The starting design is a nanobody modelled against a nucleotidyltransferase family protein from Micrococcales, possibly a single domain of it. All structures and binding effects here are computed, and experiments would be needed to confirm them.

Target: MTGISYDPERLREIGERYGVARLDVFGSASRGDGHSESDIDLLYEFKPGTRLGFAFFALEDELTELFGRPVDLVARDSVNEYIRPQVVLDARPLYAA

Starting binder: QVQLVESGGGLVQAGDSLRLSCAASGRTSSIKYMAWFRQAPGKEREFVAAISRSGRSAYYADSVRGRFTISKDNAKNTVNLRMNSLKSEDTAIYYCAAATEDRSDNDDWNEGYDYWGQGTQVTVSS

Predicted starting complex, target first:
């Protein structure tokens, strides 16, 4: 993780509250070529049995506050298969339950 | 008060793509979340996809994930649903819905929408 400043303890609290199993950063932020105004692209996975509904959008808001930058939440299995190999290569672990 | 109008439905063949649009008018600044639903004959209406106010994050039902993409044009107050690799199971009336209140304590995508469009028919022939 390069170029992203955040409080790791608060990330842990957010991940637990929303039932997050995993977050990986990808795209420009994972390679360190983003700037302070760049979006942070996160691949997400929830723990089995997690039901968020609208709380999914509250998760986006809390992560945006945590990183001080806009956050895009992307489901791992919604990535287009033709660009998925590059996303996997760029992806770096951020959080695991 | 908000008005939602869907467009773009039609008859297509399996494997085709189709793009639905939902134009919002009225007090659109009050909208917090927008979603697409669908209802096939004889079935209950089901959630398809939802998008945040900013348009940055989207969530999809398992049955459409990887094939459908929801997006938002804030300048035009329009939410789009691009549907690729259509299947006969996708045949339904598609509805746009909007929620104007904070629903962060609601764990069910099917509740909490204040406004609904009239629907647009999508028919996928095999």
């Amino acid at each position: 993780m390069t170029g992203i400043s955040y409080d790791p303890e608060r990330l842990r609290e957010i991940g637990e509250r929303y039932g997050v199993a995993r977050l990986d950063v990808f795209g420009s932020a994972s390679r360190g070529d983003g700037h302070s105004e760049s979006d942070i692209d996160l691949l997400y996975e929830f723990k089995p049995g997690t039901r968020l509904g609208f709380a999914f959008f509250a998760l986006e808001d809390e992560l945006t506050e945590l990183f001080g930058r806009p956050v895009d939440l992307v489901a791992r299995d919604s990535v287009n298969e033709y660009i998925r190999p590059q996303v996997v290569l760029d992806a770096r672990p951020l959080y695991a339950a | 008060q908000v008005q939602l109008v869907e467009s773009g439905g039609g008859l297509v063949q399996a494997g085709d793509s189709l793009r639905l649009s939902c134009a919002a008018s009225g007090r659109t600044s009050s909208i917090k979340y927008m979603a697409w639903f669908r209802q096939a004959p004889g079935k209950e209406r089901e959630f398809v996809a939802a998008i945040s106010r900013s348009g940055r994050s989207a969530y999809y039902a398992d049955s459409v994930r990887g094939r459908f993409t929801i997006s938002k044009d804030n300048a035009k107050n329009t939410v789009n649903l691009r549907m690729n690799s259509l299947k006969s199971e996708d045949t339904a009336i598609y509805y746009c819905a909007a929620a104007t209140e904070d629903r962060s304590d609601n764990d069910d995508w099917n509740e909490g929408y204040d406004y609904w469009g009239q629907g647009t028919q999508v028919t996928v022939s095999s």

Residues are numbered sequentially along each chain, without an antibody numbering scheme. The binder's CDR3 gathers around target F54, while its Y33, A50 and S52 lie against target F57. CDR2 also reaches target E60 and L73, and framework R65 forms a salt bridge with target D77. Each round makes a substitution in the binder and compares it with the baseline, the best design so far.

## Round 1: N106L

In CDR3, N106 rests on target F54 and shares a backbone hydrogen bond with it. Does predicted binding go down after N106L?

Result: No, it stays level. Leucine keeps both contacts, probably because a bond between backbones does not need the asparagine side chain.

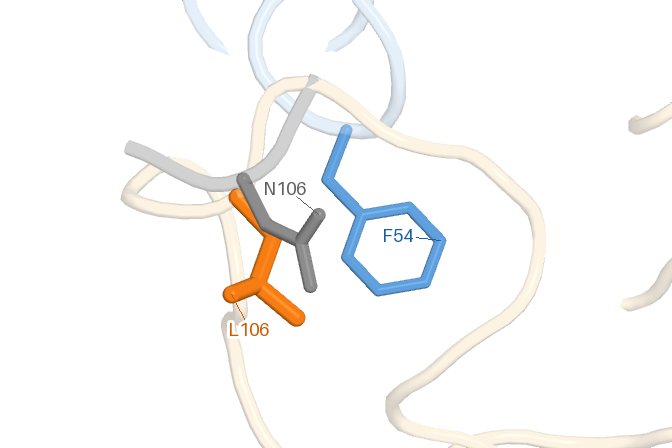
N106L beside target F54, with the old side chain in gray, the new one in orange and the target in blue. Throughout, dashed lines are the polar contacts of just the one model drawn; the description keeps to bonds found in a majority of the models.

## Round 2: Y113W

Y113, late in CDR3, also leans on target F54. Does Y113W weaken the modelled interaction?

Result: No, it tightens, and Y113W joins the baseline. Tryptophan meets the same phenylalanine, and its broader ring may cover it better. Elsewhere, binder A58 gains a backbone hydrogen bond with target L73, and binder Y59 and Y60 settle against target Y44 and S78.

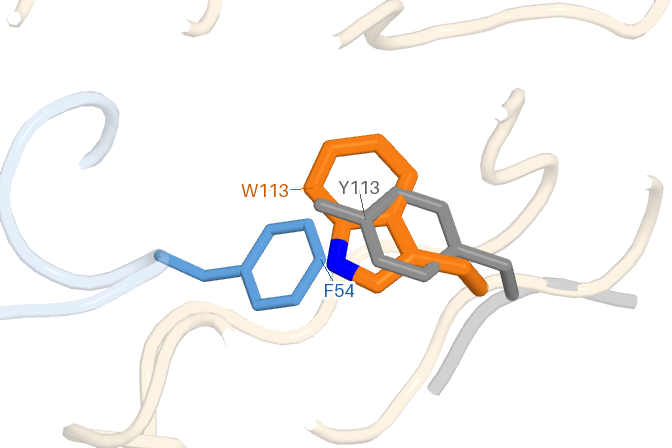
Y113W next to target F54.

## Round 3: N106L again

In this baseline, N106 touches target F54 and makes backbone hydrogen bonds to both F54 and A55. What happens when the binder now carries N106L?

Result: Predicted binding stays about level. Leucine preserves the F54 contacts but loses the bond to A55, which appears dispensable.

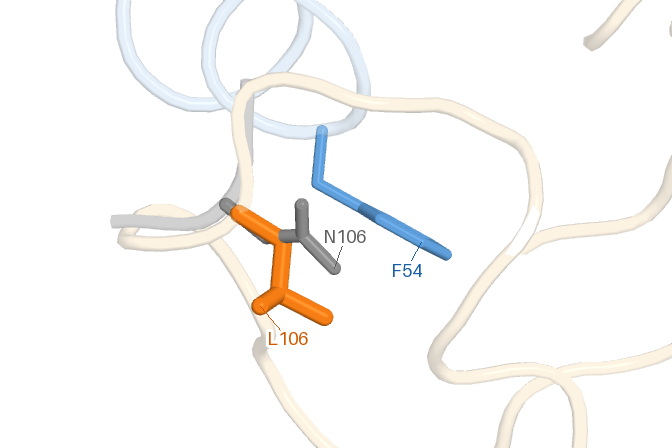
N106L with target F54.

## Round 4: R103Q

R103 in CDR3 lies against target F54. Might the R103Q variant be expected to bind more poorly?

Result: No, binding should be similar. Glutamine still meets the ring, suggesting that this contact does not require a positive charge.

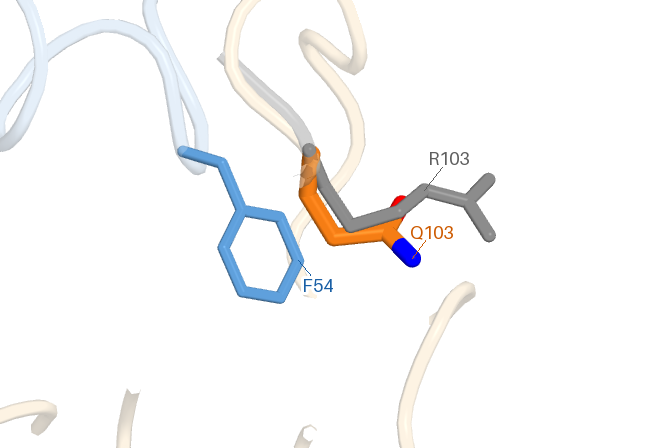
R103Q alongside target F54.

## Round 5: D108S

D108 in CDR3 only grazes target L52, G53 and F54. Could D108S boost affinity?

Result: No, predicted binding stays level. Serine is just as peripheral, so removing the charge probably changes little at the interface.

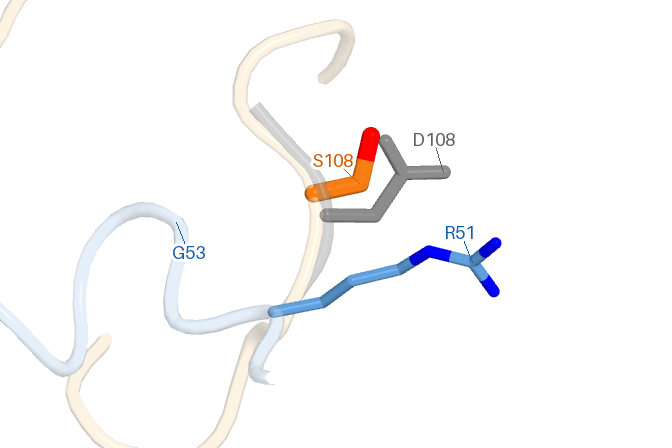
D108S near target R51 and G53.

## Round 6: D107S

Its CDR3 neighbor D107 brushes the target loop at R51, L52 and G53. Does D107S make a better binder?

Result: No, it is predicted to be no different. Serine skims the same loop, and the acid seems to contribute little despite the nearby arginine.

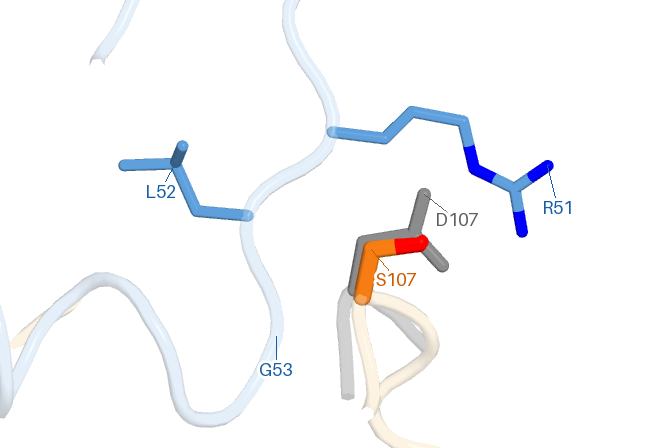
D107S by target R51, L52 and G53.

## Round 7: S57L

S57 in CDR2 nestles against target F56 and L73, hydrogen bonding to E60 and to the L73 backbone. Does predicted binding fall after S57L?

Result: Yes, sharply. Leucine touches target F56, F57, E60 and L73 but makes neither hydrogen bond, and binder A58 loses its backbone bonds to target Y44 and L73. A bulky, nonpolar group probably pushes the chains apart where a small hydroxyl links them.

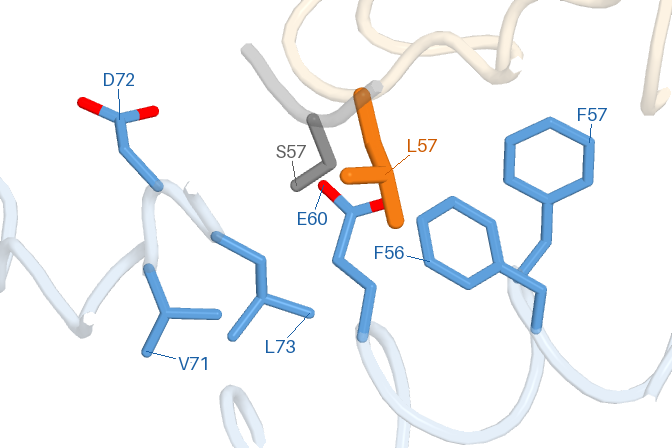
S57L among target F56, F57, E60 and L73.

## Round 8: S54K

S54 in CDR2 makes only faint contact with target E60. Does S54K weaken the modelled interaction?

Result: No, it strengthens it, and S54K is carried forward. Lysine itself just grazes target D61, while the backbones of binder R56 and S57 gain hydrogen bonds to E60. A positive charge plausibly suits this acidic side of the target helix, even without a close pairing.

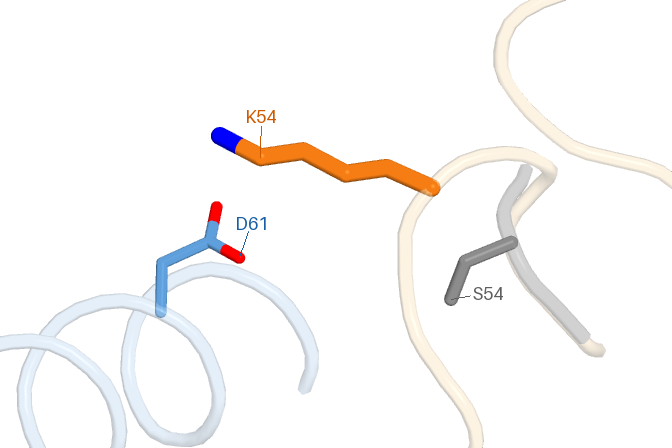
S54K near target D61, with the old binder laid onto the new pose.

## Round 9: W109Y

W109 in CDR3 spans target G53, F54 and F57. What happens when the binder carries W109Y?

Result: Predicted binding deteriorates greatly. Tyrosine keeps only the G53 contact. Although aromatic, its single ring seems too small to reach the phenylalanines as tryptophan does.

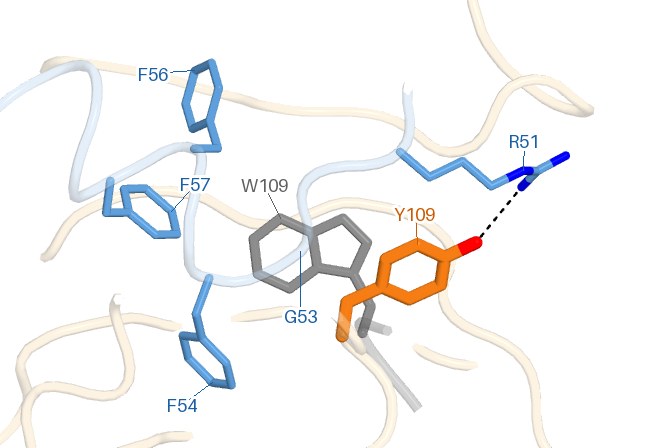
W109Y facing target G53, F54, F56 and F57.

## Round 10: S104G

S104 in CDR3 lightly touches target F54, A55 and A58. Might S104G be expected to bind more poorly?

Result: No, similar binding is expected. Glycine stays at the fringe, near F54 and A55. The backbone bonds from binder R56 and S57 to target E60 disappear without evident cost, so they are unlikely to explain the gain from S54K.

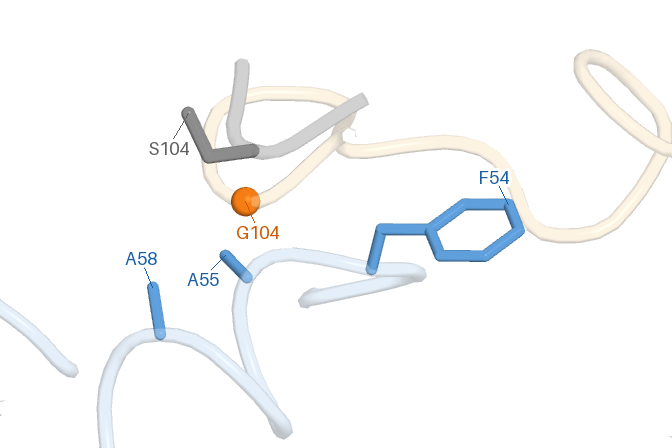
S104G beside target F54, A55 and A58.

## Round 11: W109T

The baseline retains W109 against target G53, F54 and F57. Could W109T boost affinity?

Result: No, predicted binding drops steeply. Threonine makes no lasting contact with the target. As with tyrosine, the likely cause is the loss of a broad ring over the hydrophobic patch.

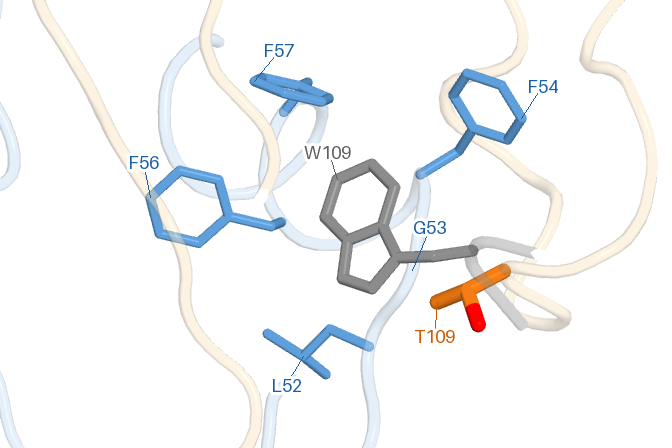
W109T opposite target G53, F54, F56 and F57.

## Round 12: D107L

D107 still sits loosely by target R51, L52 and G53. Does D107L make a better binder?

Result: No, the prediction is about the same. Leucine does settle onto target L52, but a hydrophobic contact at this edge apparently adds little.

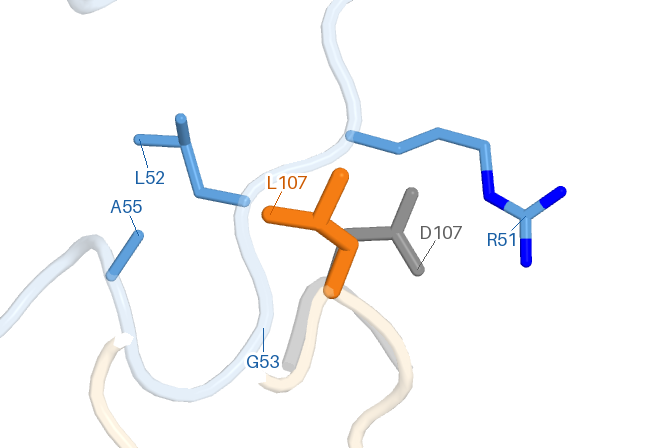
D107L with target R51, L52, G53 and A55.

## Round 13: D108A

In the current baseline, D108 forms a salt bridge with target R51. Does predicted binding go down after D108A?

Result: No, it holds level. Alanine gives up the bridge and merely skirts target G53 and F54. Salt bridges at an interface's rim often contribute little because water competes for the charges, which may apply here.

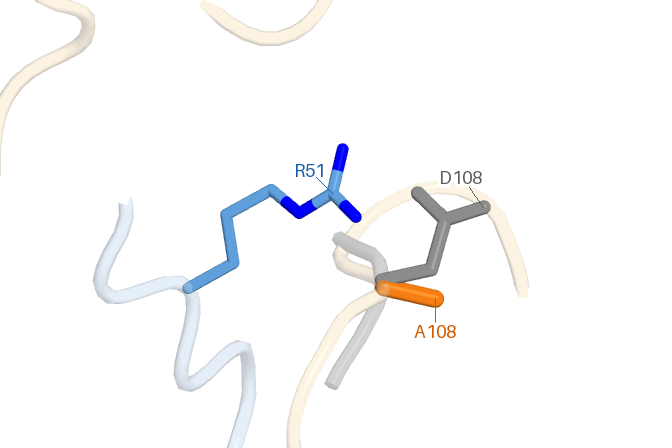
D108A near target R51.

## Round 14: Y59H

Y59 in CDR2 sits against the aromatic target residues Y44 and F56. Does Y59H weaken the modelled interaction?

Result: Yes, severely. Histidine hydrogen bonds to Y44 and touches target F46 and F56, so lost contact alone does not explain the drop. A smaller, more polar ring may simply suit this aromatic cluster poorly.

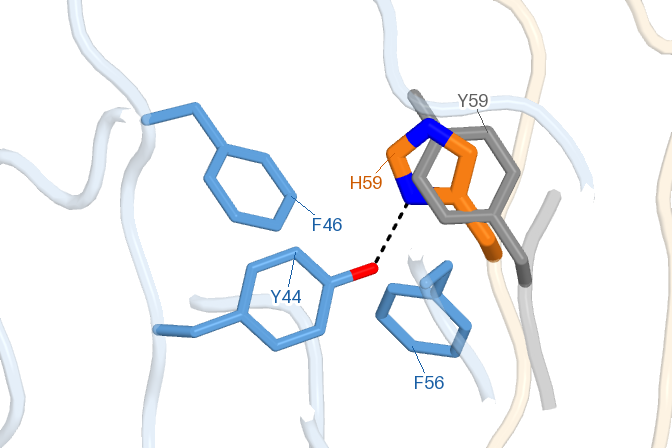
Y59H among target Y44, F46 and F56.

## Round 15: S57G

S57 contacts target F56, E60 and L73, with its hydroxyl bonded to E60 and the L73 backbone. What happens when the binder carries S57G?

Result: Predicted binding deteriorates, though less than with leucine. Only a backbone hydrogen bond to E60 remains. Both replacements remove the hydroxyl, which points to its importance, and leucine may add crowding as well.

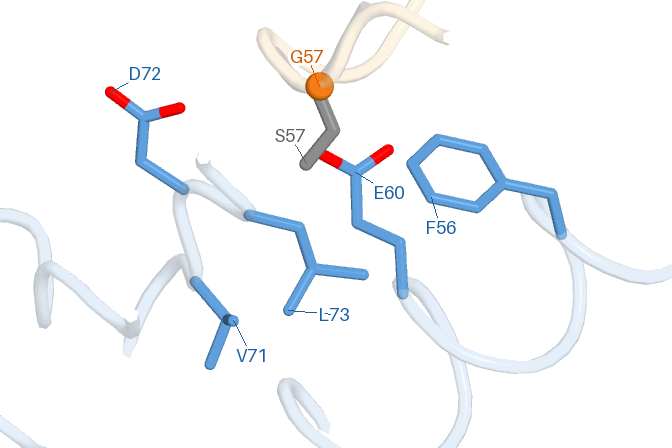
S57G beside target F56, E60 and L73.

## Round 16: S104E

S104 remains on the margin of target F54, A55 and A58. Might S104E be expected to bind more poorly?

Result: No, binding should be much the same. Glutamate finds no steady partner on the target. Together with the glycine variant, this suggests that the side chain here matters little.

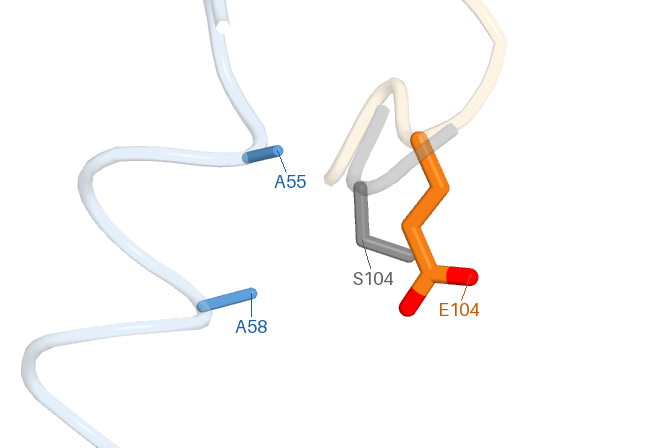
S104E near target A55 and A58.

## Round 17: G55S

G55 in CDR2 hardly reaches target E60. Could G55S boost affinity?

Result: Yes, predicted binding improves, and G55S enters the baseline. Serine hydrogen bonds to E60, replacing the backbone bonds from binder R56 and S57. R56 also gains a salt bridge with target D41 and a backbone hydrogen bond to target D72. The benefit may come from both the hydroxyl and the rearranged loop.

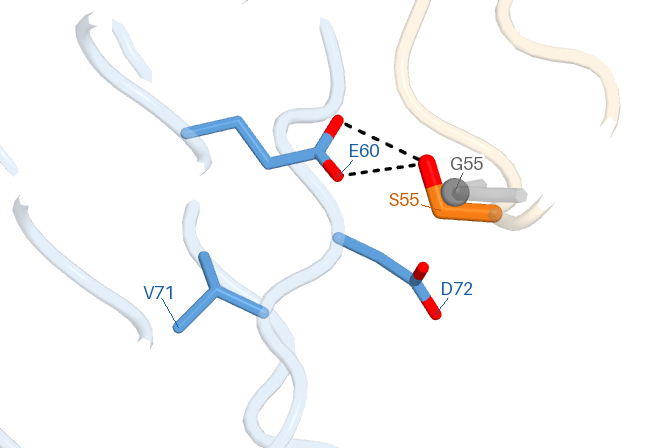
G55S with target E60, V71 and D72, the old binder laid onto the new pose.

## Round 18: S52F

S52 in CDR2 is tucked against target F57. Does S52F make a better binder?

Result: No, it is predicted to be a far worse one. Phenylalanine touches target F57 and E60, and binder N84 loses a hydrogen bond to target E81. The ring probably needs more room than this site offers and puts nonpolar bulk beside a charged group.

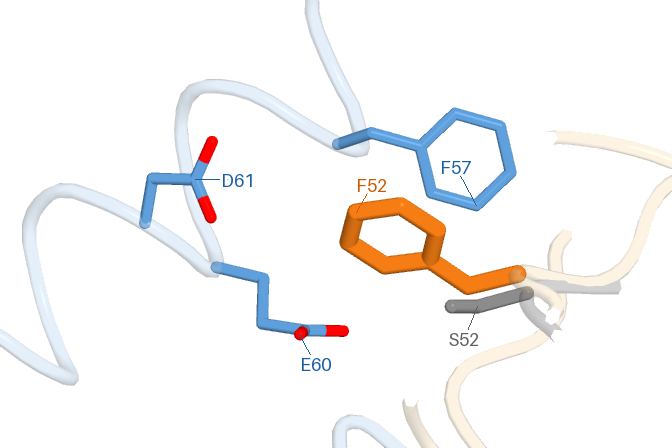
S52F against target F57, E60 and D61.

## The resulting design

The best design overall carries S54K+G55S+Y113W and is predicted to bind far better than the starting one.

Final binder: QVQLVESGGGLVQAGDSLRLSCAASGRTSSIKYMAWFRQAPGKEREFVAAISRKSRSAYYADSVRGRFTISKDNAKNTVNLRMNSLKSEDTAIYYCAAATEDRSDNDDWNEGWDYWGQGTQVTVSS

Its interface is modelled with confidence. Binder K54 now forms a salt bridge with target D61, and binder R56 pairs with both target D41 and D72.

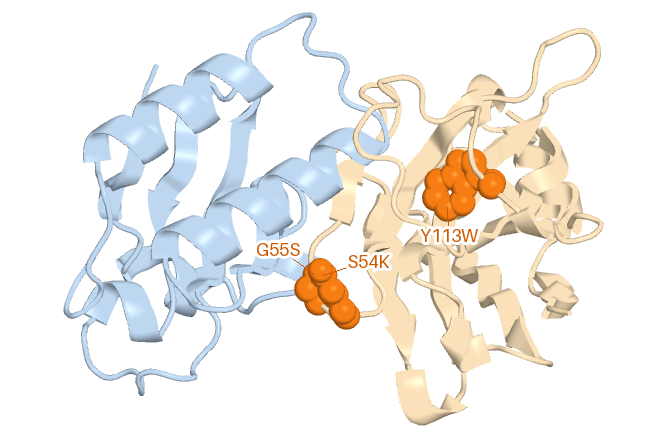
The final complex, with the target in pale blue, the binder in pale orange and the side chains that differ from the start as orange spheres.

## What this target wants

The predictions favor large aromatic side chains over the target's hydrophobic surface: tryptophan at binder 109 across target G53, F54, F56 and F57, tryptophan at 113 against target F54, and tyrosine at 59 among target Y44, F46 and F56. Near target E60 and D61, they favor serines at binder 55 and 57 to donate hydrogen bonds, and lysine at 54 to complement the negative charge. Binder 52 fares better as a small serine than as phenylalanine.

Binder positions 103, 104, 106, 107 and 108 tolerate the substitutions tried, with no predicted gain. The changes to avoid are smaller side chains at 109 or 59, loss of the hydroxyl at 57, and hydrophobic bulk at 52 or 57, even when it touches more of the target.